# Antibody Fv design against a Xanthomonadales arsenate reductase

The target was an arsenate reductase from a Xanthomonadales bacterium, and the sequence used may cover only one domain of it. The binding site was a patch of helices and connecting loops near the middle of the chain.

Target sequence: MLTVYGIKQCDTCRKALKWLEAQGIDHRFHDFRVDGLSADLLQNWLGSPYAGKVVNRRSTTWRQLSDEQRQLEGAELVELLLERPTLIKRPVFTRDEIVAIGFKPAELAEL

Starting Fv: VH: EVQLVESGGGLVQPGGSLRLSCAASGFTFDFLKMSWVRQAPGKGLEWVATISFDGSAKYYLDSVKGRFTISRDSSKNTLYLQMNSLRAEDTAVYYCAPTGGSSFAYWGQGTLVTVSS VL: DIQMTQSPSSLSASVGDRVTITCKASQNLYSFLAWYQQKPGKAPKTLIYLASNLHTGVPSRFSGSGSGTDFTLTISSLQPEDFATYFCLQFANSRWTFGQGTKVEIK

Modelled complex:
């Protein structure tokens, strides 16, 4: 079962969901703002092979962080992402574990 | 398969310099933090340095700060440790290790650094 | 820095015994803790990652539990090949801290 994490109003997330529907791929959407965001989920992501891609360092939210906040890692980064989930690069695609971050149809077609 | 190959160790006099390398393959080097860890003969493991996945942040054990420099080269999938002003207490086997990700918490075989006159 | 206290420092056990090793952290790690096995003259091998996940190829007699500050490695039925030193590692930040190690000796 493919789970797509993101924010429903995000253009990239909407494009991804429409593409998955058009391909007939079974999926579930998890909206951070509606369905919640847990420390358990984030620590799994930050402990995964995708750890370096979890934070969107190009986001407006990231640019608004202090220098100290931009250096947080591990446990403190989990706390920051819970407070400011717009720092999370989206959509995030999982099958128990992350299989892709960001909408790239060629990568998703291989799922 | 994940492979980590440390090199550049050897015998050096106190005050000397060495540059360690860690060639990585079998995983996405750019997605992971990388660390150097050392083990003196008959002693436990001691963390030495960490570099963020994009190289923007570097962290050091207090006793090596100012003497050692960690760096990485994404085009070569290689981690480096420049060691200057070496001391006898820096004698150890040095390992590189990625951080994060269950499948990529592997260790190389290590490279021996011996600092003695 | 995060302090890690590992216990015991050594133990002796018989084949088939249940062995328990603990690590305690000075602050909340969430689950950013790993367990390693090291045999003399060899590099460490990963047993458990993120506190409780068994690394690929590790026998199921190994398990990890705990979160926050208190963590446990359990060997449910000790085998002769489990003679080794075991270490925990916190990676909740970029300044790693290892436990002091636990030497497991087989009677």
């Amino acid at each position: 079962m493919l789970t797509v994490y993101g924010i429903k109003q995000c253009d990239t997330c909407r494009k991804a969901l429409k593409w998955l529907e058009a391909q007939g791929i079974d999926h579930r959407f998890h909206d951070f703002r509606v369905d919640g965001l847990s420390a358990d989920l984030l620590q799994n992501w930050l402990g995964s092979p995708y750890a370096g891609k979890v934070v969107n360092r190009r986001s407006t939210t990231w640019r608004q962080l202090s220098d100290e906040q931009r250096q947080l890692e591990g446990a403190e980064l989990v706390e920051l992402l819970l407070e400011r989930p717009t720092l999370i690069k989206r959509p995030v695609f999982t099958r128990d574990e992350i299989v892709a971050i960001g909408f790239k149809p060629a990568e998703l077609a291989e799922l | 398969e994940v492979q980590l190959v440390e090199s550049g160790g050897g015998l050096v006099q106190p005050g000397g310099s060495l540059r360690l390398s860690c060639a990585a393959s079998g995983f996405t080097f750019d997605f992971l933090k990388m660390s150097w860890v050392r083990q003196a003969p008959g002693k436990g493991l001691e963390w030495v340095a960490t570099i963020s996945f994009d190289g923007s942040a570097k962290y050091y054990l207090d006793s090596v700060k100012g003497r050692f420099t960690i760096s990485r080269d994404s085009s070569k999938n290689t981690l480096y440790l420049q060691m200057n002003s070496l001391r006898a207490e820096d004698t150890a086997v040095y390992y590189c290790a990625p951080t994060g990700g269950s499948s990529f918490a592997y260790w190389g075989q290590g490279t021996l650094v011996t600092v003695s006159s | 820095d995060i302090q890690m206290t590992q216990s015991p420092s050594s133990l002796s056990a018989s084949v088939g015994d249940r062995v328990t090793i603990t690590c305690k952290a000075s602050q909340n790690l969430y689950s950013f803790l790993a367990w390693y096995q090291q045999k003399p003259g060899k590099a460490p091998k990963t047993l458990i990652y993120l506190a409780s996940n068994l690394h690929t190829g590790v026998p199921s007699r190994f398990s990890g539990s705990g979160s926050g500050t208190d963590f446990t490695l359990t060997i449910s039925s000790l085998q002769p090949e489990d003679f080794a030193t075991y270490f925990c590692l916190q990676f909740a930040n970029s300044r790693w801290t290892f436990g002091q190690g636990t030497k497991v000796e087989i009677k």

All structures and outcomes here came from computation, and none was measured in an experiment. Residues are numbered sequentially along each chain, not by an antibody scheme. H: and L: mark the binder's heavy and light chains, and residues without a prefix belong to the target.

At the start, the light chain met a helical face around target Gln43, Ala75 and Glu79. The heavy chain covered the stretch from Gly47 to Arg57, and both chains reached Glu73. Each mutant was built on and compared with the reference, the best design up to that point.

Mutant 1. With H:Phe53Ile/L:Ser94Gly, predicted affinity decreased. In the reference, the H:Phe53 ring in CDR-H2 rested against target Gly52 and Arg57, while L:Ser94 in CDR-L3 hydrogen-bonded to Glu73. The mutant could not be placed reliably on the target. Isoleucine lacks the flat face that suits an arginine, and glycine has no hydroxyl, so either change could have been responsible.

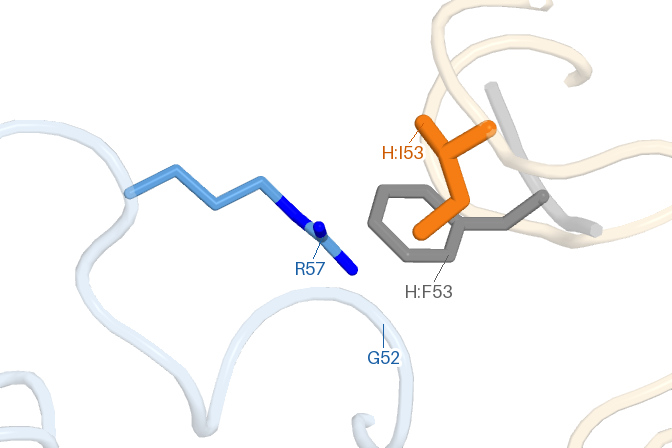
H:Phe53Ile beside target Gly52 and Arg57, with the old side chain in gray, the new one in orange and target residues in blue. Dashes in these pictures mark polar contacts in a single prediction; a bond that most other predictions lack is treated as absent in the text.

Mutant 2. L:Ser94Asp was predicted to be harmful, and it left the binding mode uncertain. The serine hydroxyl could donate a hydrogen bond to target Glu73. Aspartate normally cannot, and it would bring a negative charge up to that carboxylate, which probably explains the result.

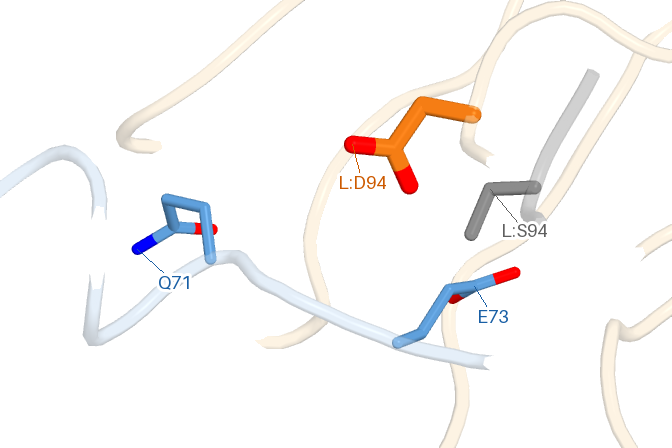
L:Ser94Asp with target Gln71 and Glu73.

Mutant 3. Computed binding went down with H:Ser52Tyr/L:Ser94Gly. H:Ser52 in CDR-H2 had made no consistent contact with the target, and the mutant gave no dependable model of the complex. A rigid tyrosine ring may have fitted poorly there, but removing the L:Ser94 hydroxyl from Glu73 was an equally possible cause.

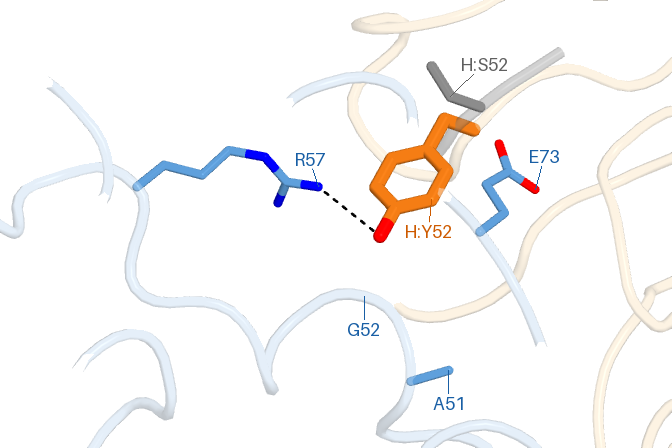
H:Ser52Tyr with target Ala51, Gly52, Arg57 and Glu73.

Mutant 4. H:Lys33Ser/H:Thr99Phe was expected to be a stronger binder and became the reference. H:Lys33 in CDR-H1 had formed a salt bridge with target Glu73, which the serine replaced with a hydrogen bond. In CDR-H3, H:Thr99 had no lasting contact, whereas the phenylalanine just reached Leu46. The salt bridge was therefore dispensable in this combination. A short donor may have served Glu73 well enough while leaving space for the ring, though neither change was tested alone.

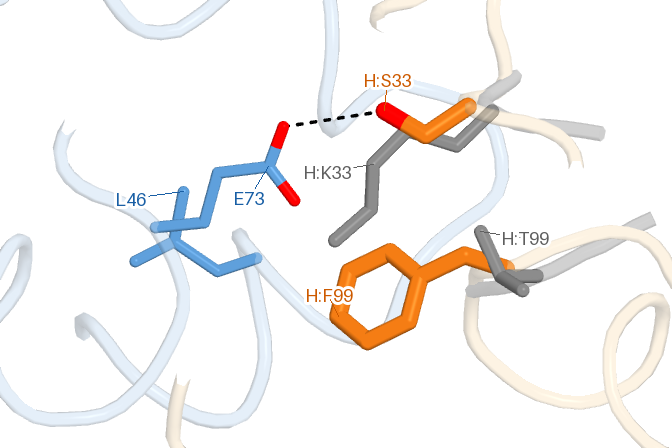
H:Lys33Ser/H:Thr99Phe with target Leu46 and Glu73.

Mutant 5. Predicted affinity decreased sharply with L:Leu29Ala. The leucine had only grazed target Ala75, yet without it the Fv had no well-defined position on the target. So marginal a contact does not explain the loss. This CDR-L1 side chain commonly points into the antibody, and it may have been supporting the loop that presents L:Tyr30 and L:Phe32.

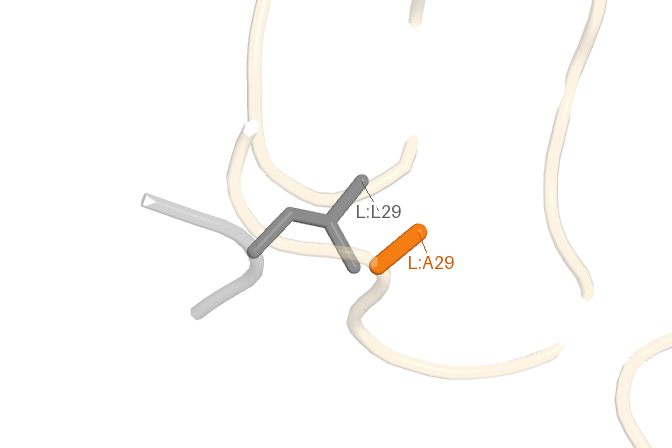
L:Leu29Ala, with no target residue near enough to be drawn.

Mutant 6. H:Phe104Thr made computed binding go up substantially and was carried forward. This CDR-H3 phenylalanine had touched target Pro49 in the starting design but had no consistent target contact in the current reference, and neither did the threonine. The contacts thus offered no explanation. The smaller residue may have let the loop settle differently now that H:Phe99 was present.

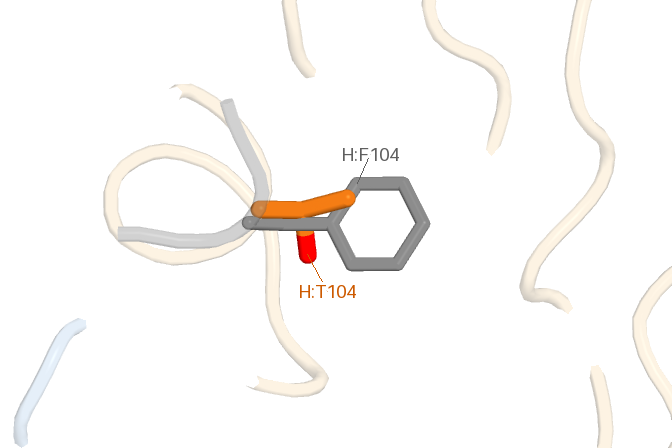
H:Phe104Thr, with no target residue within drawing range.

Mutant 7. H:Phe31Leu/H:Gly100Met was expected to be a much weaker binder. H:Phe31 in CDR-H1 had lain against target Pro49, Tyr50 and Lys53, with a backbone hydrogen bond to Gly52. Leucine kept only a glancing contact with Lys53. H:Gly100 had brushed Leu46 and Gly47, and methionine brushed only Gly47. The L:Ser94 bond to Glu73 also disappeared. Loss of the broad aromatic surface was a plausible cause, although the methionine could also have disturbed CDR-H3.

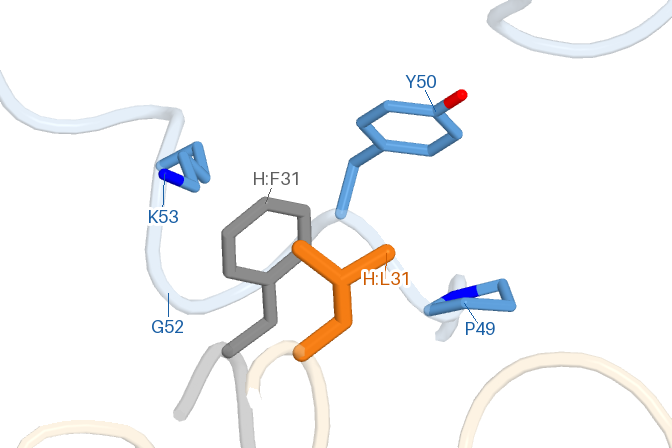
H:Phe31Leu with target Pro49, Tyr50, Gly52 and Lys53.

Mutant 8. Computed binding went far down with H:Phe53Glu/L:Ser31Asn. The glutamate stayed against target Gly52 and replaced the ring's contact with Arg57 by a salt bridge, but it also sat near the like-charged Glu73. L:Asn31 kept the backbone hydrogen bond to Gln43 and lost the side-chain bond that serine had made. Elsewhere, L:Tyr30 gained contact with Gln43 but lost its hydrogen bond to Glu79, and the backbone bond between H:Ser102 and Gly47 was gone. The new salt bridge apparently could not offset the repulsion and lost bonds, and the blame could not be divided between the changes.

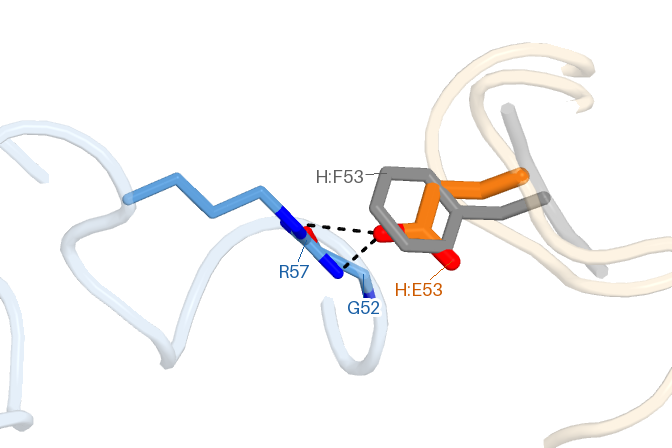
H:Phe53Glu with target Gly52 and Arg57.

Mutant 9. L:Leu50Phe/L:Ala92Tyr was predicted to be very harmful. L:Leu50 in CDR-L2 had rested on target Gly47, and L:Ala92 in CDR-L3 had formed a backbone-to-backbone hydrogen bond with Ala75. No trustworthy arrangement emerged for the mutant. Both positions lay close to the target's main chain, where an aromatic ring may not have had room.

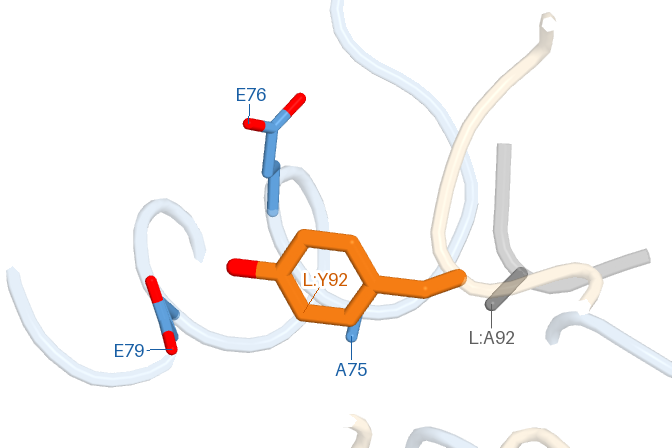
L:Ala92Tyr with target Ala75, Glu76 and Glu79.

Mutant 10. H:Ala57Arg brought a large decrease in predicted affinity. Alanine and arginine both contacted target Gln71 from CDR-H2, so the contacts did not account for it. The arginine gained no salt bridge, and its length and charge may have been a cost with nothing in return.

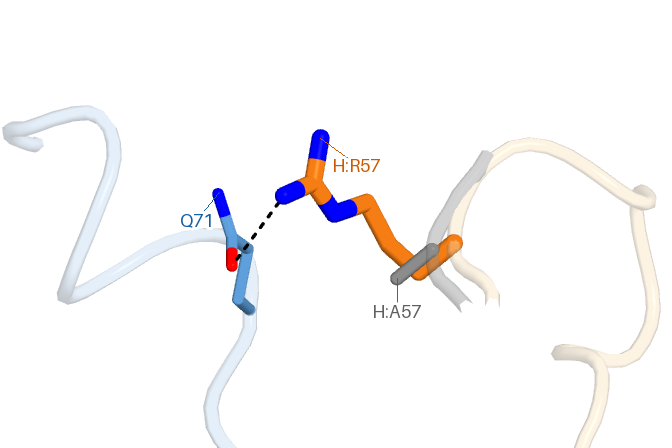
H:Ala57Arg beside target Gln71.

Mutant 11. With L:Ala92Tyr alone, computed binding went down steeply, and the placement of the Fv was again unreliable. This change was therefore damaging even without the L:Leu50Phe of mutant 9. The backbone bond to target Ala75 needed a close approach, which the tyrosine probably obstructed.

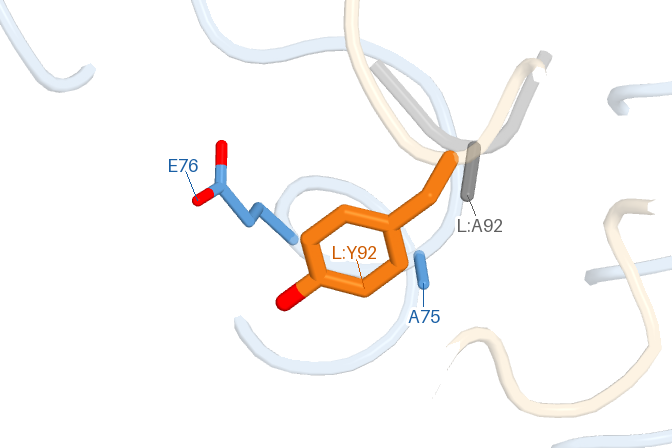
L:Ala92Tyr with target Ala75 and Glu76.

Mutant 12. Predicted affinity decreased greatly with H:Ser33Leu/H:Gly101Met. H:Ser33 had hydrogen-bonded to target Glu73, and the backbone of H:Gly101 had bonded to that of Gly47. The mutant's binding mode was unresolved. Leucine offers a carboxylate no side-chain donor, and methionine may have crowded a tight meeting of backbones. Either or both could have mattered.

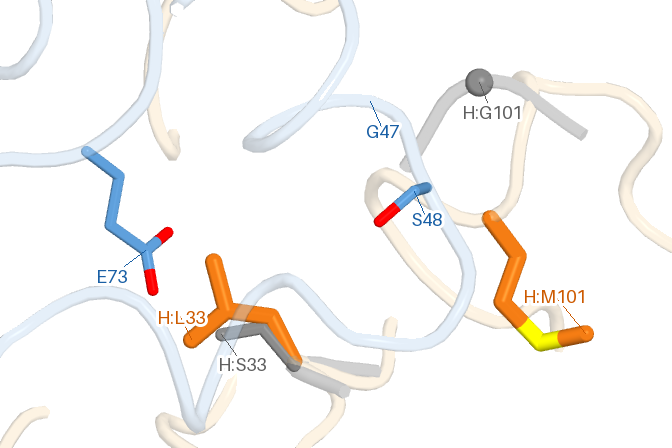
H:Ser33Leu/H:Gly101Met laid onto the reference pose, with target Gly47, Ser48 and Glu73.

Mutant 13. L:Phe32Trp/L:Ala92Phe was expected to be a far weaker binder, and it yielded no convincing complex. L:Phe32 had nestled among target Gln43, Leu46, Gly74, Ala75 and Val78, where tryptophan may have been too large. However, phenylalanine in place of L:Ala92, next to Ala75, resembled the tyrosine of mutant 11 and might have been enough by itself.

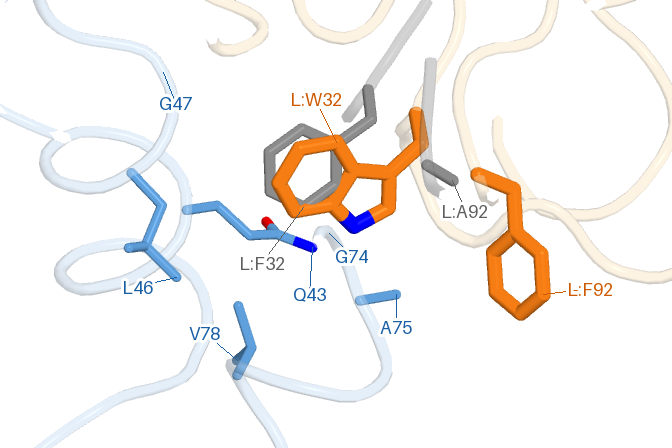
L:Phe32Trp/L:Ala92Phe with target Gln43, Leu46, Gly47, Gly74, Ala75 and Val78.

Mutant 14. Predicted affinity increased with H:Ser52Met/H:Ser103Pro, which became the reference. H:Ser52 had only skimmed target Glu73, while methionine extended along both Gln71 and Glu73. H:Ser103 had lightly touched Pro49, and the proline made no persistent contact. The flexible methionine may have filled a gap, and the proline may have stiffened CDR-H3, but their effects were not separated. The tyrosine tried at H:52 in mutant 3 had come with another change, so the two substitutions were not directly comparable.

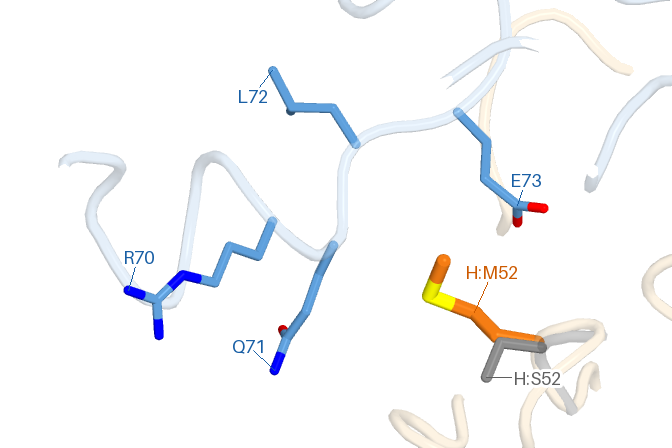
H:Ser52Met with target Arg70, Gln71, Leu72 and Glu73.

Mutant 15. L:Tyr30Arg was predicted to be strongly harmful. The tyrosine had covered target Ala39, Ala75, Val78 and Glu79, and had hydrogen-bonded to Glu79. Arginine could in principle pair with that glutamate, but the mutant found no secure position. This largely nonpolar patch seemed to need the ring more than a complementary charge.

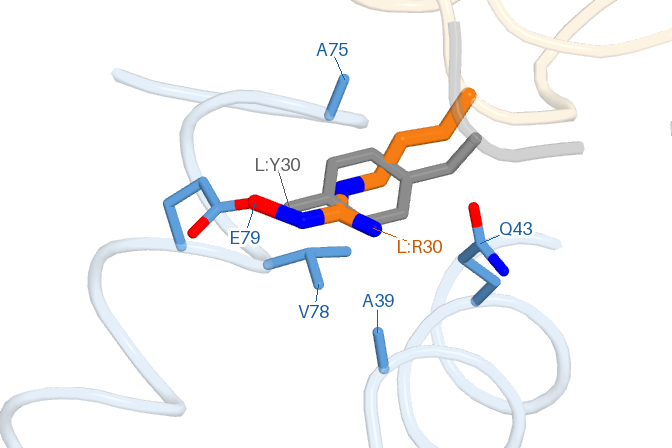
L:Tyr30Arg with target Ala39, Gln43, Ala75, Val78 and Glu79.

Mutant 16. Computed binding went down markedly with L:Leu29Asn/L:Ser94Ala. The Fv adopted a different pose, in which L:Asn29 lacked the leucine's faint contact with target Ala75. L:Ala94 made a backbone hydrogen bond to Asn44 in place of the serine's bond to Glu73. Both positions had been sensitive to single changes, so weaker loop support and the missing hydroxyl may each have contributed.

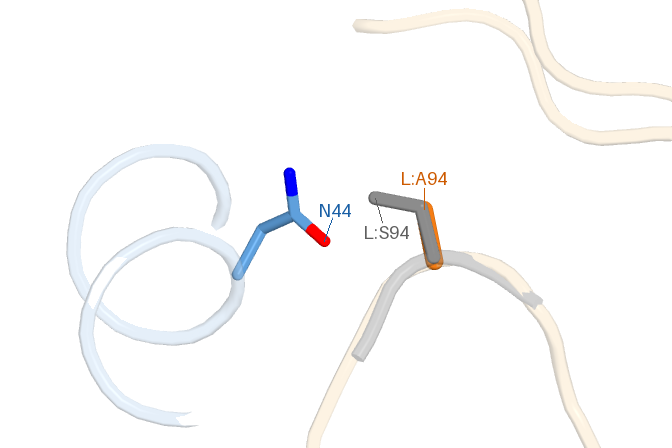
L:Ser94Ala near target Asn44, with the reference binder laid onto the new pose.

The best design overall was mutant 14, which carried H:Lys33Ser/H:Ser52Met/H:Thr99Phe/H:Ser103Pro/H:Phe104Thr and an unchanged light chain. It was expected to be a much stronger binder than the starting Fv, and its interface was modelled with confidence. In that model, H:Phe99 lay against target Glu73 and H:Thr104 against Pro49.

Final Fv: VH: EVQLVESGGGLVQPGGSLRLSCAASGFTFDFLSMSWVRQAPGKGLEWVATIMFDGSAKYYLDSVKGRFTISRDSSKNTLYLQMNSLRAEDTAVYYCAPFGGSPTAYWGQGTLVTVSS VL: DIQMTQSPSSLSASVGDRVTITCKASQNLYSFLAWYQQKPGKAPKTLIYLASNLHTGVPSRFSGSGSGTDFTLTISSLQPEDFATYFCLQFANSRWTFGQGTKVEIK

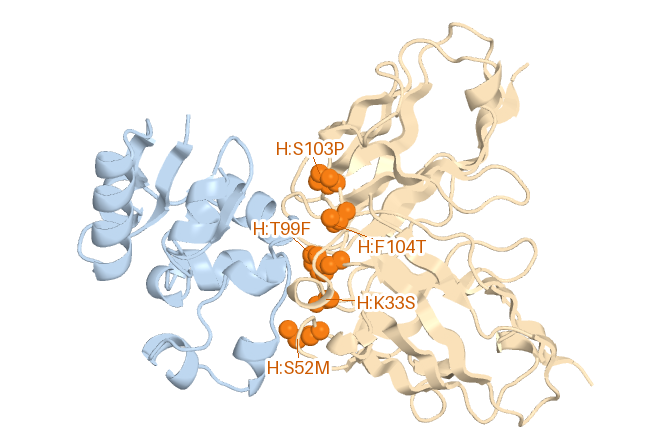
The whole final complex, with the target in pale blue, the binder in pale orange and the side chains that differ from the start as orange spheres.

Taken together, the predictions favored aromatic rings on the target's broad patches: L:Tyr30 over Ala39, Ala75, Val78 and Glu79, L:Phe32 by Leu46 and Gly74, H:Phe31 across Pro49, Tyr50 and Lys53, and H:Phe53 against Gly52 and Arg57. Of these, only L:Tyr30 was tested by a single change. Around target Glu73 they favored short hydroxyl donors at H:33 and L:94, with H:Met52 and H:Phe99 alongside. They also favored small residues where backbones met, at L:92 by Ala75 and H:101 by Gly47, and serine at L:31 for Gln43. Leucine at L:29 and threonine at H:104 mattered more than their contacts suggested. The predictions argued against acidic side chains near Glu73, aromatic bulk at L:92, arginine at H:57, and trading a well-seated ring for a possible salt bridge.